# Side-chain changes in a minibinder against S-adenosylmethionine decarboxylase

The target is the S-adenosylmethionine decarboxylase proenzyme from Thermotogota: MKSLGRHLVAEFYECDREVLDNVQLIEQEMKQAAYESGATIVTSTFHRFLPYGVSGVVVISESHLTIHTWPEYGYAAIDLFTCGEDVDPWKAFEHLKKALKAKRVHVVEHERGRYDEIGIPEDSPHKAAV

The starting binder is a helical design of 88 residues: MSEEEREAAREIKERIIEVLRGEGFSDEDIEELREILEGVSDEEILEEFRKRAEAGDEAGPGGYIAIRYMAGLILLAFKAIKAERANQ

Structure prediction before any mutation:
Amino acid sequence: MKSLGRHLVAEFYECDREVLDNVQLIEQEMKQAAYESGATIVTSTFHRFLPYGVSGVVVISESHLTIHTWPEYGYAAIDLFTCGEDVDPWKAFEHLKKALKAKRVHVVEHERGRYDEIGIPEDSPHKAAV
Amino acid sequence: MSEEEREAAREIKERIIEVLRGEGFSDEDIEELREILEGVSDEEILEEFRKRAEAGDEAGPGGYIAIRYMAGLILLAFKAIKAERANQ
């Protein structure tokens, strides 16, 4: 890995609207997504908006996963930011895509803290890739 | 930053508070939420809003999405602060 972290910024479209409005289920699935990625959960907090919609965050050891849902549009905005070689944000993404039943997604991966931009040599103890 | 932009940012912040008021918080909680929101600069508010909506489109779907997104962020920060206080 040639950066400190990986950040997926995802748009989930045409999701299951009942799932998107279920704060207990969204919390459960976000925590499971963190587990699937290999992350260690520190804490989490979730809120259900009236008349519908959920916002939540799962704080993991060196980063976070966030979700905001609009059941009225079948839409969710999701951020999956992970650090460490053993943590894979795409596993969290695949879990959430299945759990929310998104029919269409748009995802961009950003490298965060690129070694060549912050001055870490490629043969650093952080090892960009194996 | 122009006076028109400052006024727009204030209006956006007020819309965020209106969303949060609709969630049934006490007046004391709303004051605390407002203090958190005041910690966000007018420039940051405008930037975040305009990622999702054109200036002057506050009542449209993009404006609604932007306002609710920002209200969500402020509310999550508030809940984290309250959880920390409960552990002290």

The site is a β-sheet face with adjoining loops. The binder's helix 4 lies across it, from target T45 and V57 past H68 and W70 to the loop bearing E72 and Y73, while helix 1 meets the target around H47, F49 and L50.

All structures here are computed, and the effect of each change is inferred from those predictions rather than measured. Every change is in the binder, and each variant is compared with the template, meaning the best design so far.

## 1. K79F

K79, on helix 4, hydrogen bonds to the backbone of target F46 and rests against H47. After K79F, the predicted interface is much less stable.

The variant cannot be placed on the target with confidence. Phenylalanine has no side-chain hydrogen bond donor, so it probably cannot replace lysine at this exposed stretch of backbone.

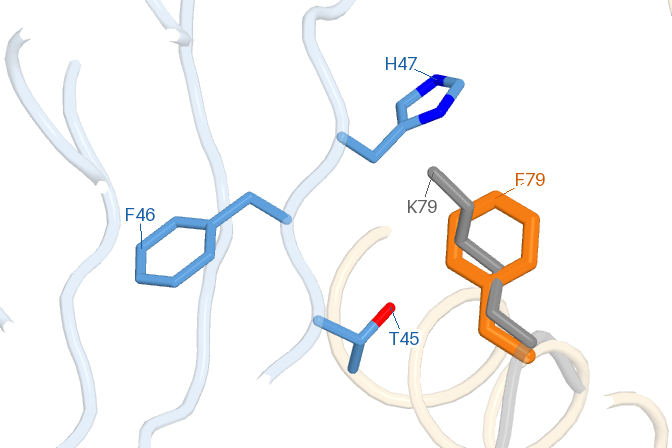
K79F overlaid on the earlier pose near target T45, F46 and H47, with the old side chain gray, the new one orange and target residues blue. Throughout, dashed lines are the polar contacts of just the one model drawn; a bond that most other predictions lack is treated as absent in the text.

## 2. E23K

E23, on helix 1, hydrogen bonds to target H47 and the L50 backbone, and lies against F49. Introduced into this binder, E23K is predicted to impair binding severely.

No reliable binding mode emerges. A carboxylate can accept hydrogen bonds from a backbone NH or a histidine, whereas a charged lysine only donates, which likely leaves those partners unsatisfied.

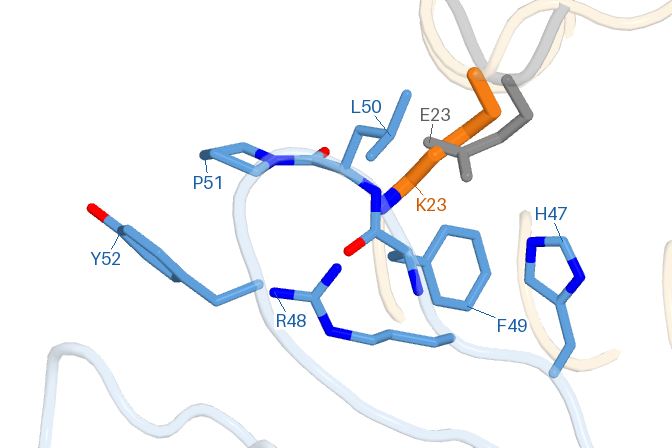
E23K overlaid on the earlier pose, beside the target segment from H47 to Y52.

## 3. L76H

L76, on helix 4, sits over target T45, S55, G56 and V57. If the binder acquires L76H, the complex is expected to be far less stable.

The binder's position becomes uncertain. Glycine and its small neighbours offer a shallow seat for an aliphatic side chain, and a polar ring would presumably pay to shed its water there.

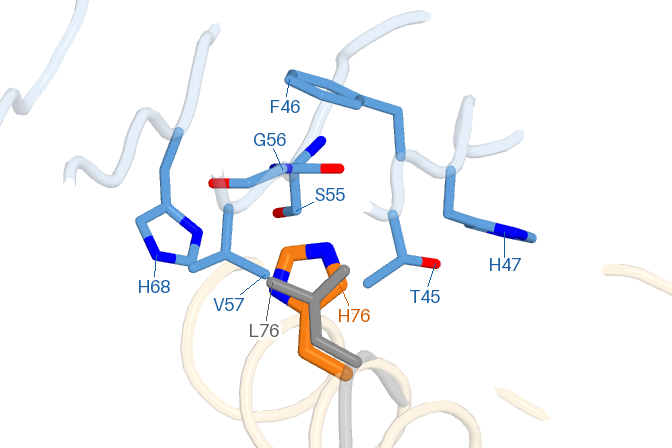
L76H overlaid on the earlier pose, with target residues including T45, S55, G56 and V57.

## 4. E23D and R68E

Binder E23 holds target H47, F49 and L50. Binder R68, on helix 4, lies against target F49 and W70 and hydrogen bonds to the backbone of Y52 and T69. Together, E23D and R68E give a large predicted regression from the template.

There is no trustworthy pose to inspect. Aspartate may fall short of glutamate's partners, and a glutamate at 68 cannot donate to backbone carbonyls. Either change could be responsible.

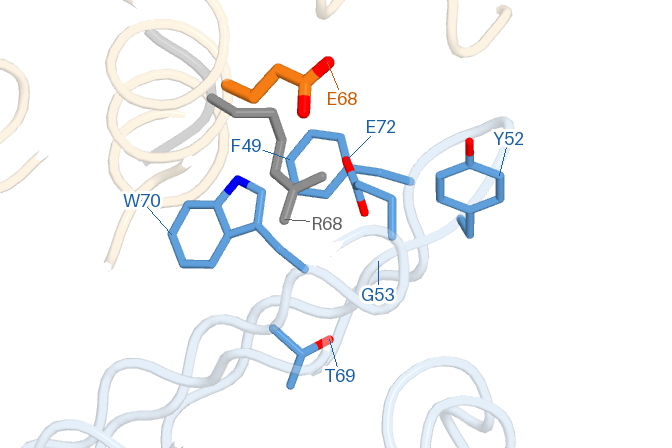
R68E overlaid on the earlier pose, with target residues including F49, Y52, T69 and W70.

## 5. R68Q

This variant changes only binder R68, with its aromatic contacts and backbone hydrogen bonds. Next to the template, R68Q is predicted to bind far worse.

Its placement is again unreliable, so even a neutral donor seems insufficient. Both glutamine and glutamate lack arginine's reach and its broad guanidinium group, which can lie against rings while donating in several directions.

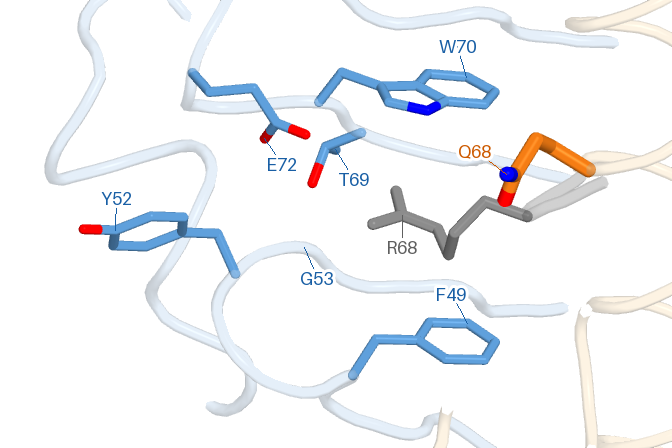
R68Q with target residues including F49, Y52, T69 and W70.

## 6. Y64F

Y64, on helix 4, touches target W70 and Y73 and hydrogen bonds to E72. Swapped into the template, Y64F weakens predicted binding.

The prediction settles on no dependable arrangement. Only the hydroxyl is removed, which suggests that the bond to target E72 adds something the ring alone cannot supply.

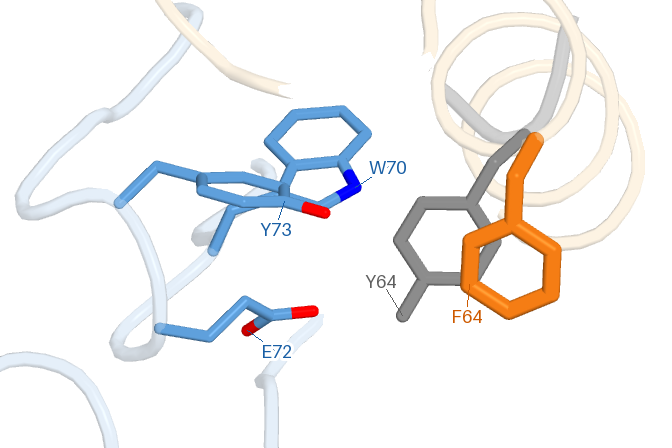
Y64F beside target W70, E72 and Y73.

## 7. L75F

Binder L75, on helix 4, nestles against target H47 and F49. With L75F, the modelled interface is much less stable.

No convincing docked structure results. Both side chains are hydrophobic, so shape is the likely issue: a larger, rigid ring may crowd target residues that also meet binder E23.

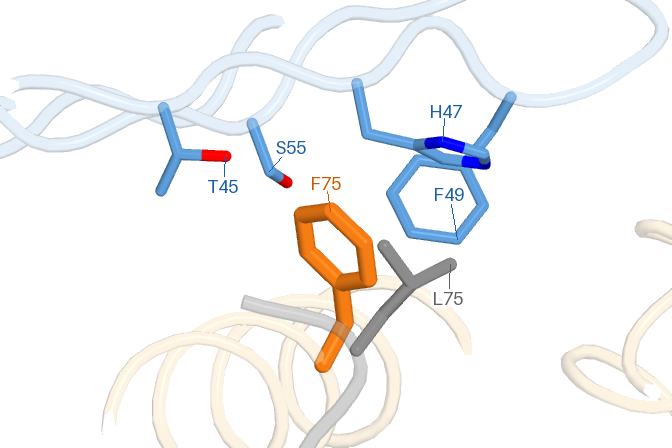
L75F among target T45, H47, F49 and S55.

## 8. K79Q

Binder K79, which meets the target's F46 backbone and H47, now becomes glutamine. In this binder, K79Q is expected to impair binding.

The pose is uncertain, although the loss is smaller than with phenylalanine. Glutamine can still donate a hydrogen bond, but both replacements lack lysine's charge and long, flexible reach, which this spot appears to favor.

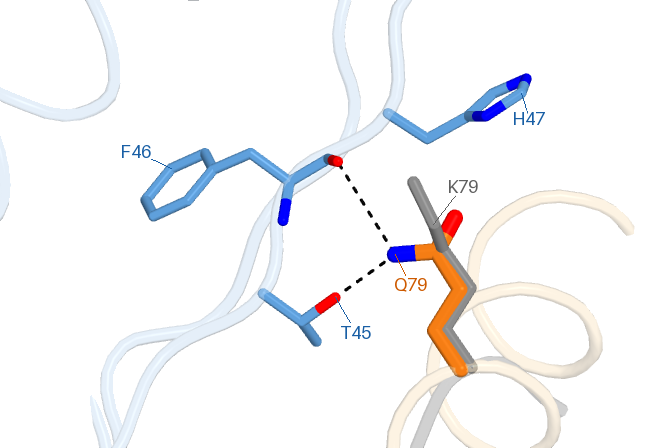
K79Q beside target T45, F46 and H47.

## 9. L76Q

Binder L76 covers the target patch of T45, S55, G56 and V57. Assuming it becomes glutamine, the predicted complex is far less stable.

This variant also lacks a well-defined position. A flexible amide fares poorly just as the histidine ring does, pointing to a need for nonpolar contact here.

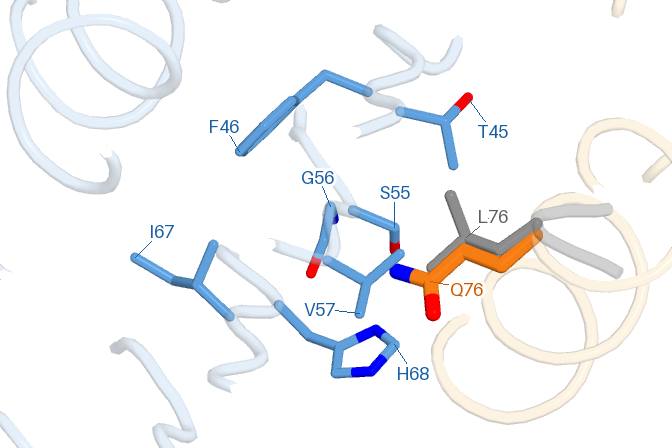
L76Q overlaid on the earlier pose, with target residues including T45, S55, G56 and V57.

## 10. A59L and P61A

Binder A59, on helix 3, makes no consistent target contact, and P61, in the following loop, only grazes target Y73. Combined, A59L and P61A are a large predicted improvement, and this variant becomes the template.

L59 now lies against target Y73 and Y75, and A61 against Y73. Elsewhere, binder E58 gains contact with target Y13 and a salt bridge to R104, and binder I65 reaches target Y75. Leucine plausibly fills a gap beside the tyrosines, while removing proline may let the loop settle. Their separate contributions are unresolved.

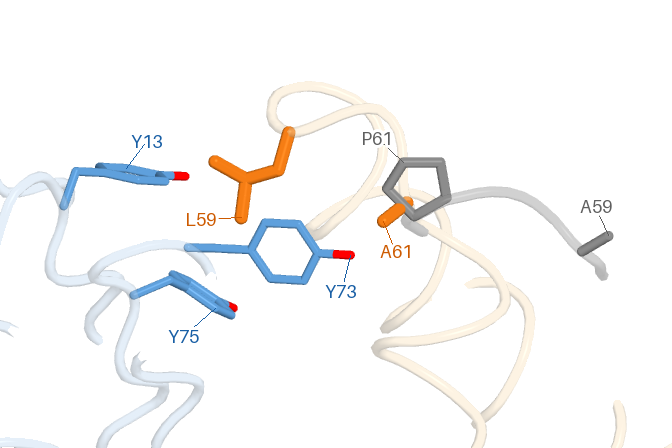
A59L and P61A near target Y13, Y73 and Y75, with the old binder overlaid on the new pose.

## 11. A55W

Binder A55, on helix 3, brushes target E11 and Y75. Compared with the new template, A55W is predicted to bind much worse.

The tryptophan does make contact, with target E11 and A77. Its bulk may strain the fit of helix 3 against the sheet, so added contact need not be an advantage.

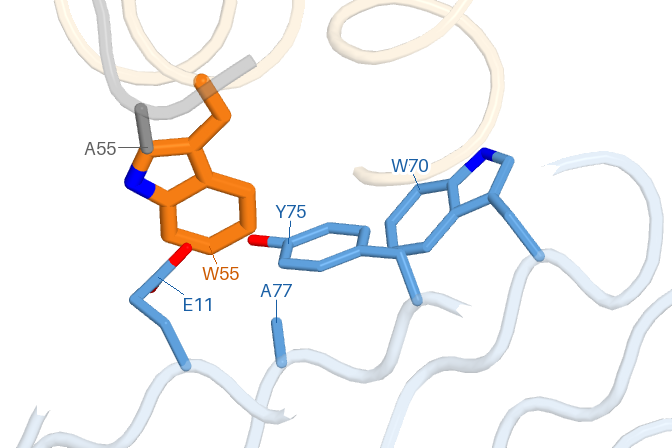
A55W among target E11, W70, Y75 and A77.

## 12. E58V

Binder E58, on helix 3, lies against target Y13, hydrogen bonds to it and forms a salt bridge with R104. Placed in the template, E58V reduces predicted binding.

Valine keeps no lasting contact with the target. It is short and uncharged, so losing the pairing with target R104 is a likely cause.

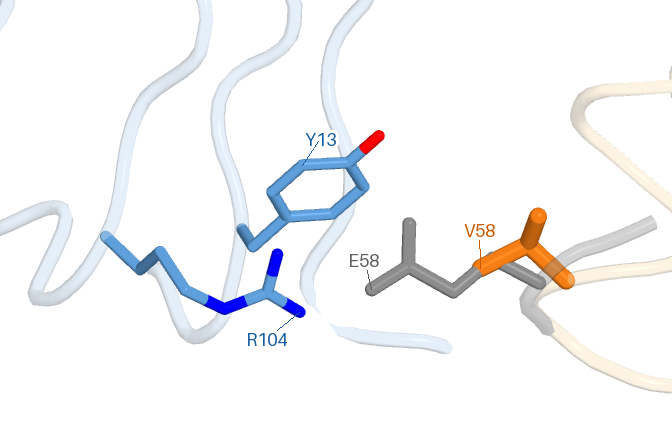
E58V beside target Y13 and R104.

## 13. E44V and L59A

Binder E44, on helix 3, has no regular target partner, while L59 touches target Y73 and Y75. After E44V and L59A, the computed interface is much less stable.

Neither new residue holds the target. Binder E58 also loses its packing with target Y13 and its bridge to R104, and binder I65 loses target Y75. These contacts arrived in variant 10 and vanish although A61 remains, suggesting that L59 supports them. An effect of E44V cannot be excluded.

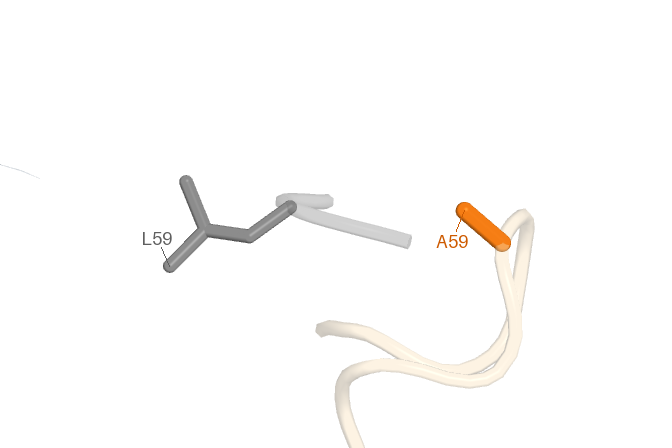
L59A with the old binder overlaid on the new pose and no target residue close enough to draw.

## 14. E58M

Binder E58, the partner of target Y13 and R104, is replaced by methionine. In the template, E58M is predicted to impair binding.

Methionine finds no stable partner. Binder L59 also loses target Y73 and Y75, and binder I65 loses target Y75. Since both long and short nonpolar replacements lose ground, the carboxylate probably helps hold this edge in place.

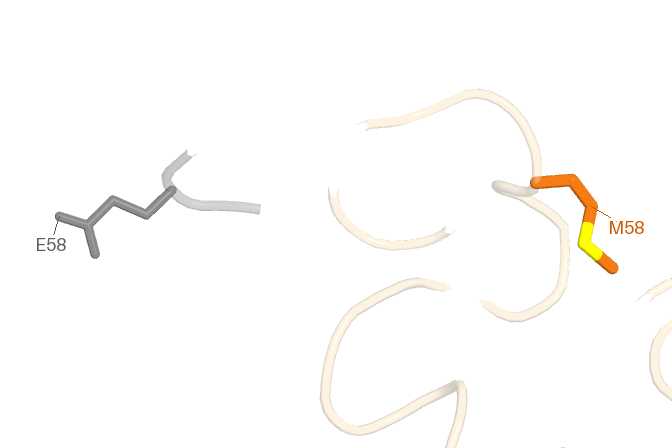
E58M with the old binder overlaid on the new pose and no target residue within drawing range.

## 15. A80M

Binder A80, on helix 4, has no persistent contact with the target. With A80M, the complex is expected to be more stable, and the change is carried forward.

Methionine reaches target T45 and V59. Its flexible, nonpolar chain likely extends the patch covered by binder L76, one helical turn away.

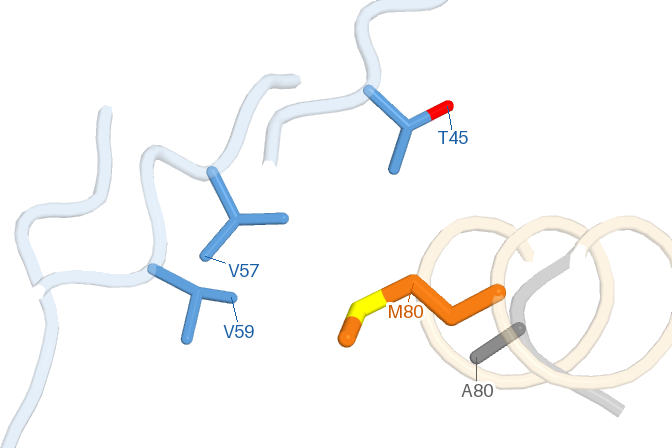
A80M near target T45, V57 and V59.

## 16. D57R

Binder D57, on helix 3, does not consistently touch the target. D57R is a predicted improvement on the template and is kept.

Arginine makes no consistent contact either, and binder E58 loses its hydrogen bond to target Y13. The contacts do not explain the gain.

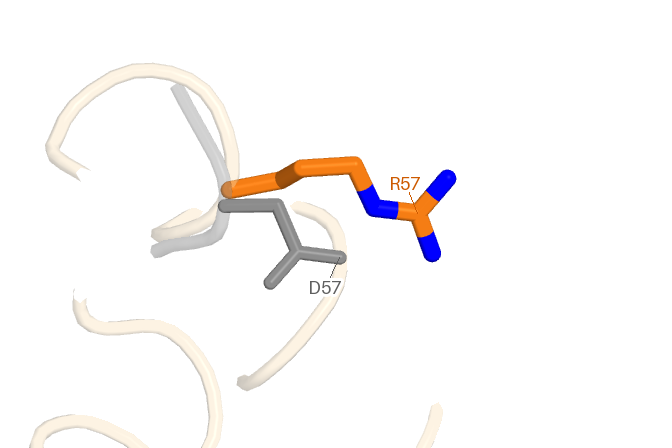
D57R, with no target residue near enough to be shown.

## 17. R52A

Binder R52, on helix 3, forms a salt bridge with target E11 and a hydrogen bond to Y75. Against the template, R52A is predicted to bind worse.

Alanine reaches neither partner. These polar links probably help secure helix 3 to the sheet.

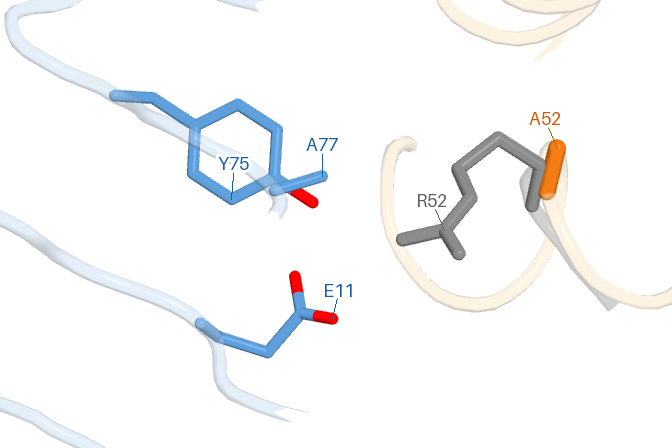
R52A near target E11, Y75 and A77.

## The best design and what the target favors

The best design is variant 16, carrying D57R, A59L, P61A and A80M. Its modelled interface is confident, and it is predicted to bind far better than the starting binder.

Final sequence: MSEEEREAAREIKERIIEVLRGEGFSDEDIEELREILEGVSDEEILEEFRKRAEAGRELGAGGYIAIRYMAGLILLAFKMIKAERANQ

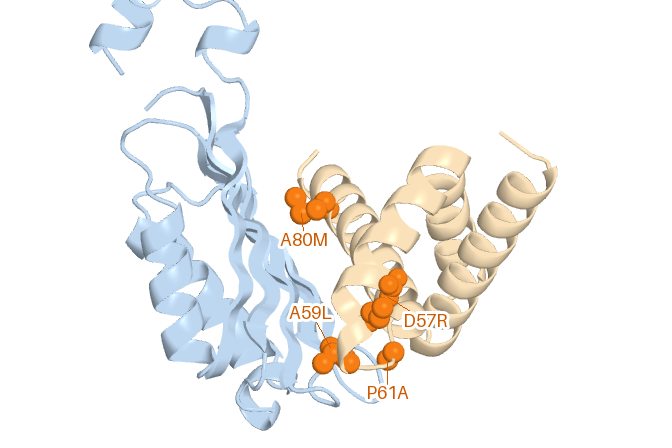
The final complex, with the target pale blue, the binder pale orange and the side chains that differ from the start as orange spheres.

The predictions favor a nonpolar core along helix 4: leucine at binder 75 against target H47 and F49, leucine at 76 over G56 and its neighbours, and methionine at 80, which in the final model touches T45. Binder V19, I65, Y69 and L73 add packing but are untested.

Around that core, they favor specific polar groups: an acceptor at binder 23 for target H47 and the L50 backbone, tyrosine at 64 for target E72, and the long donors R68 and K79 for target backbone.

On helix 3, they favor binder R52 and E58 opposite target E11 and R104. They also favor the pairing of binder L59, finally against target Y13 and Y75, with A61 against target Y73. Binder R57 is preferred to aspartate without a clear structural reason.

The changes to avoid, by these predictions, are large rings at binder 55, 75 or 79, polar residues at 76, charge reversal at 23, and removal of the charged or hydrogen-bonding groups at 52, 58, 64, 68 and 79.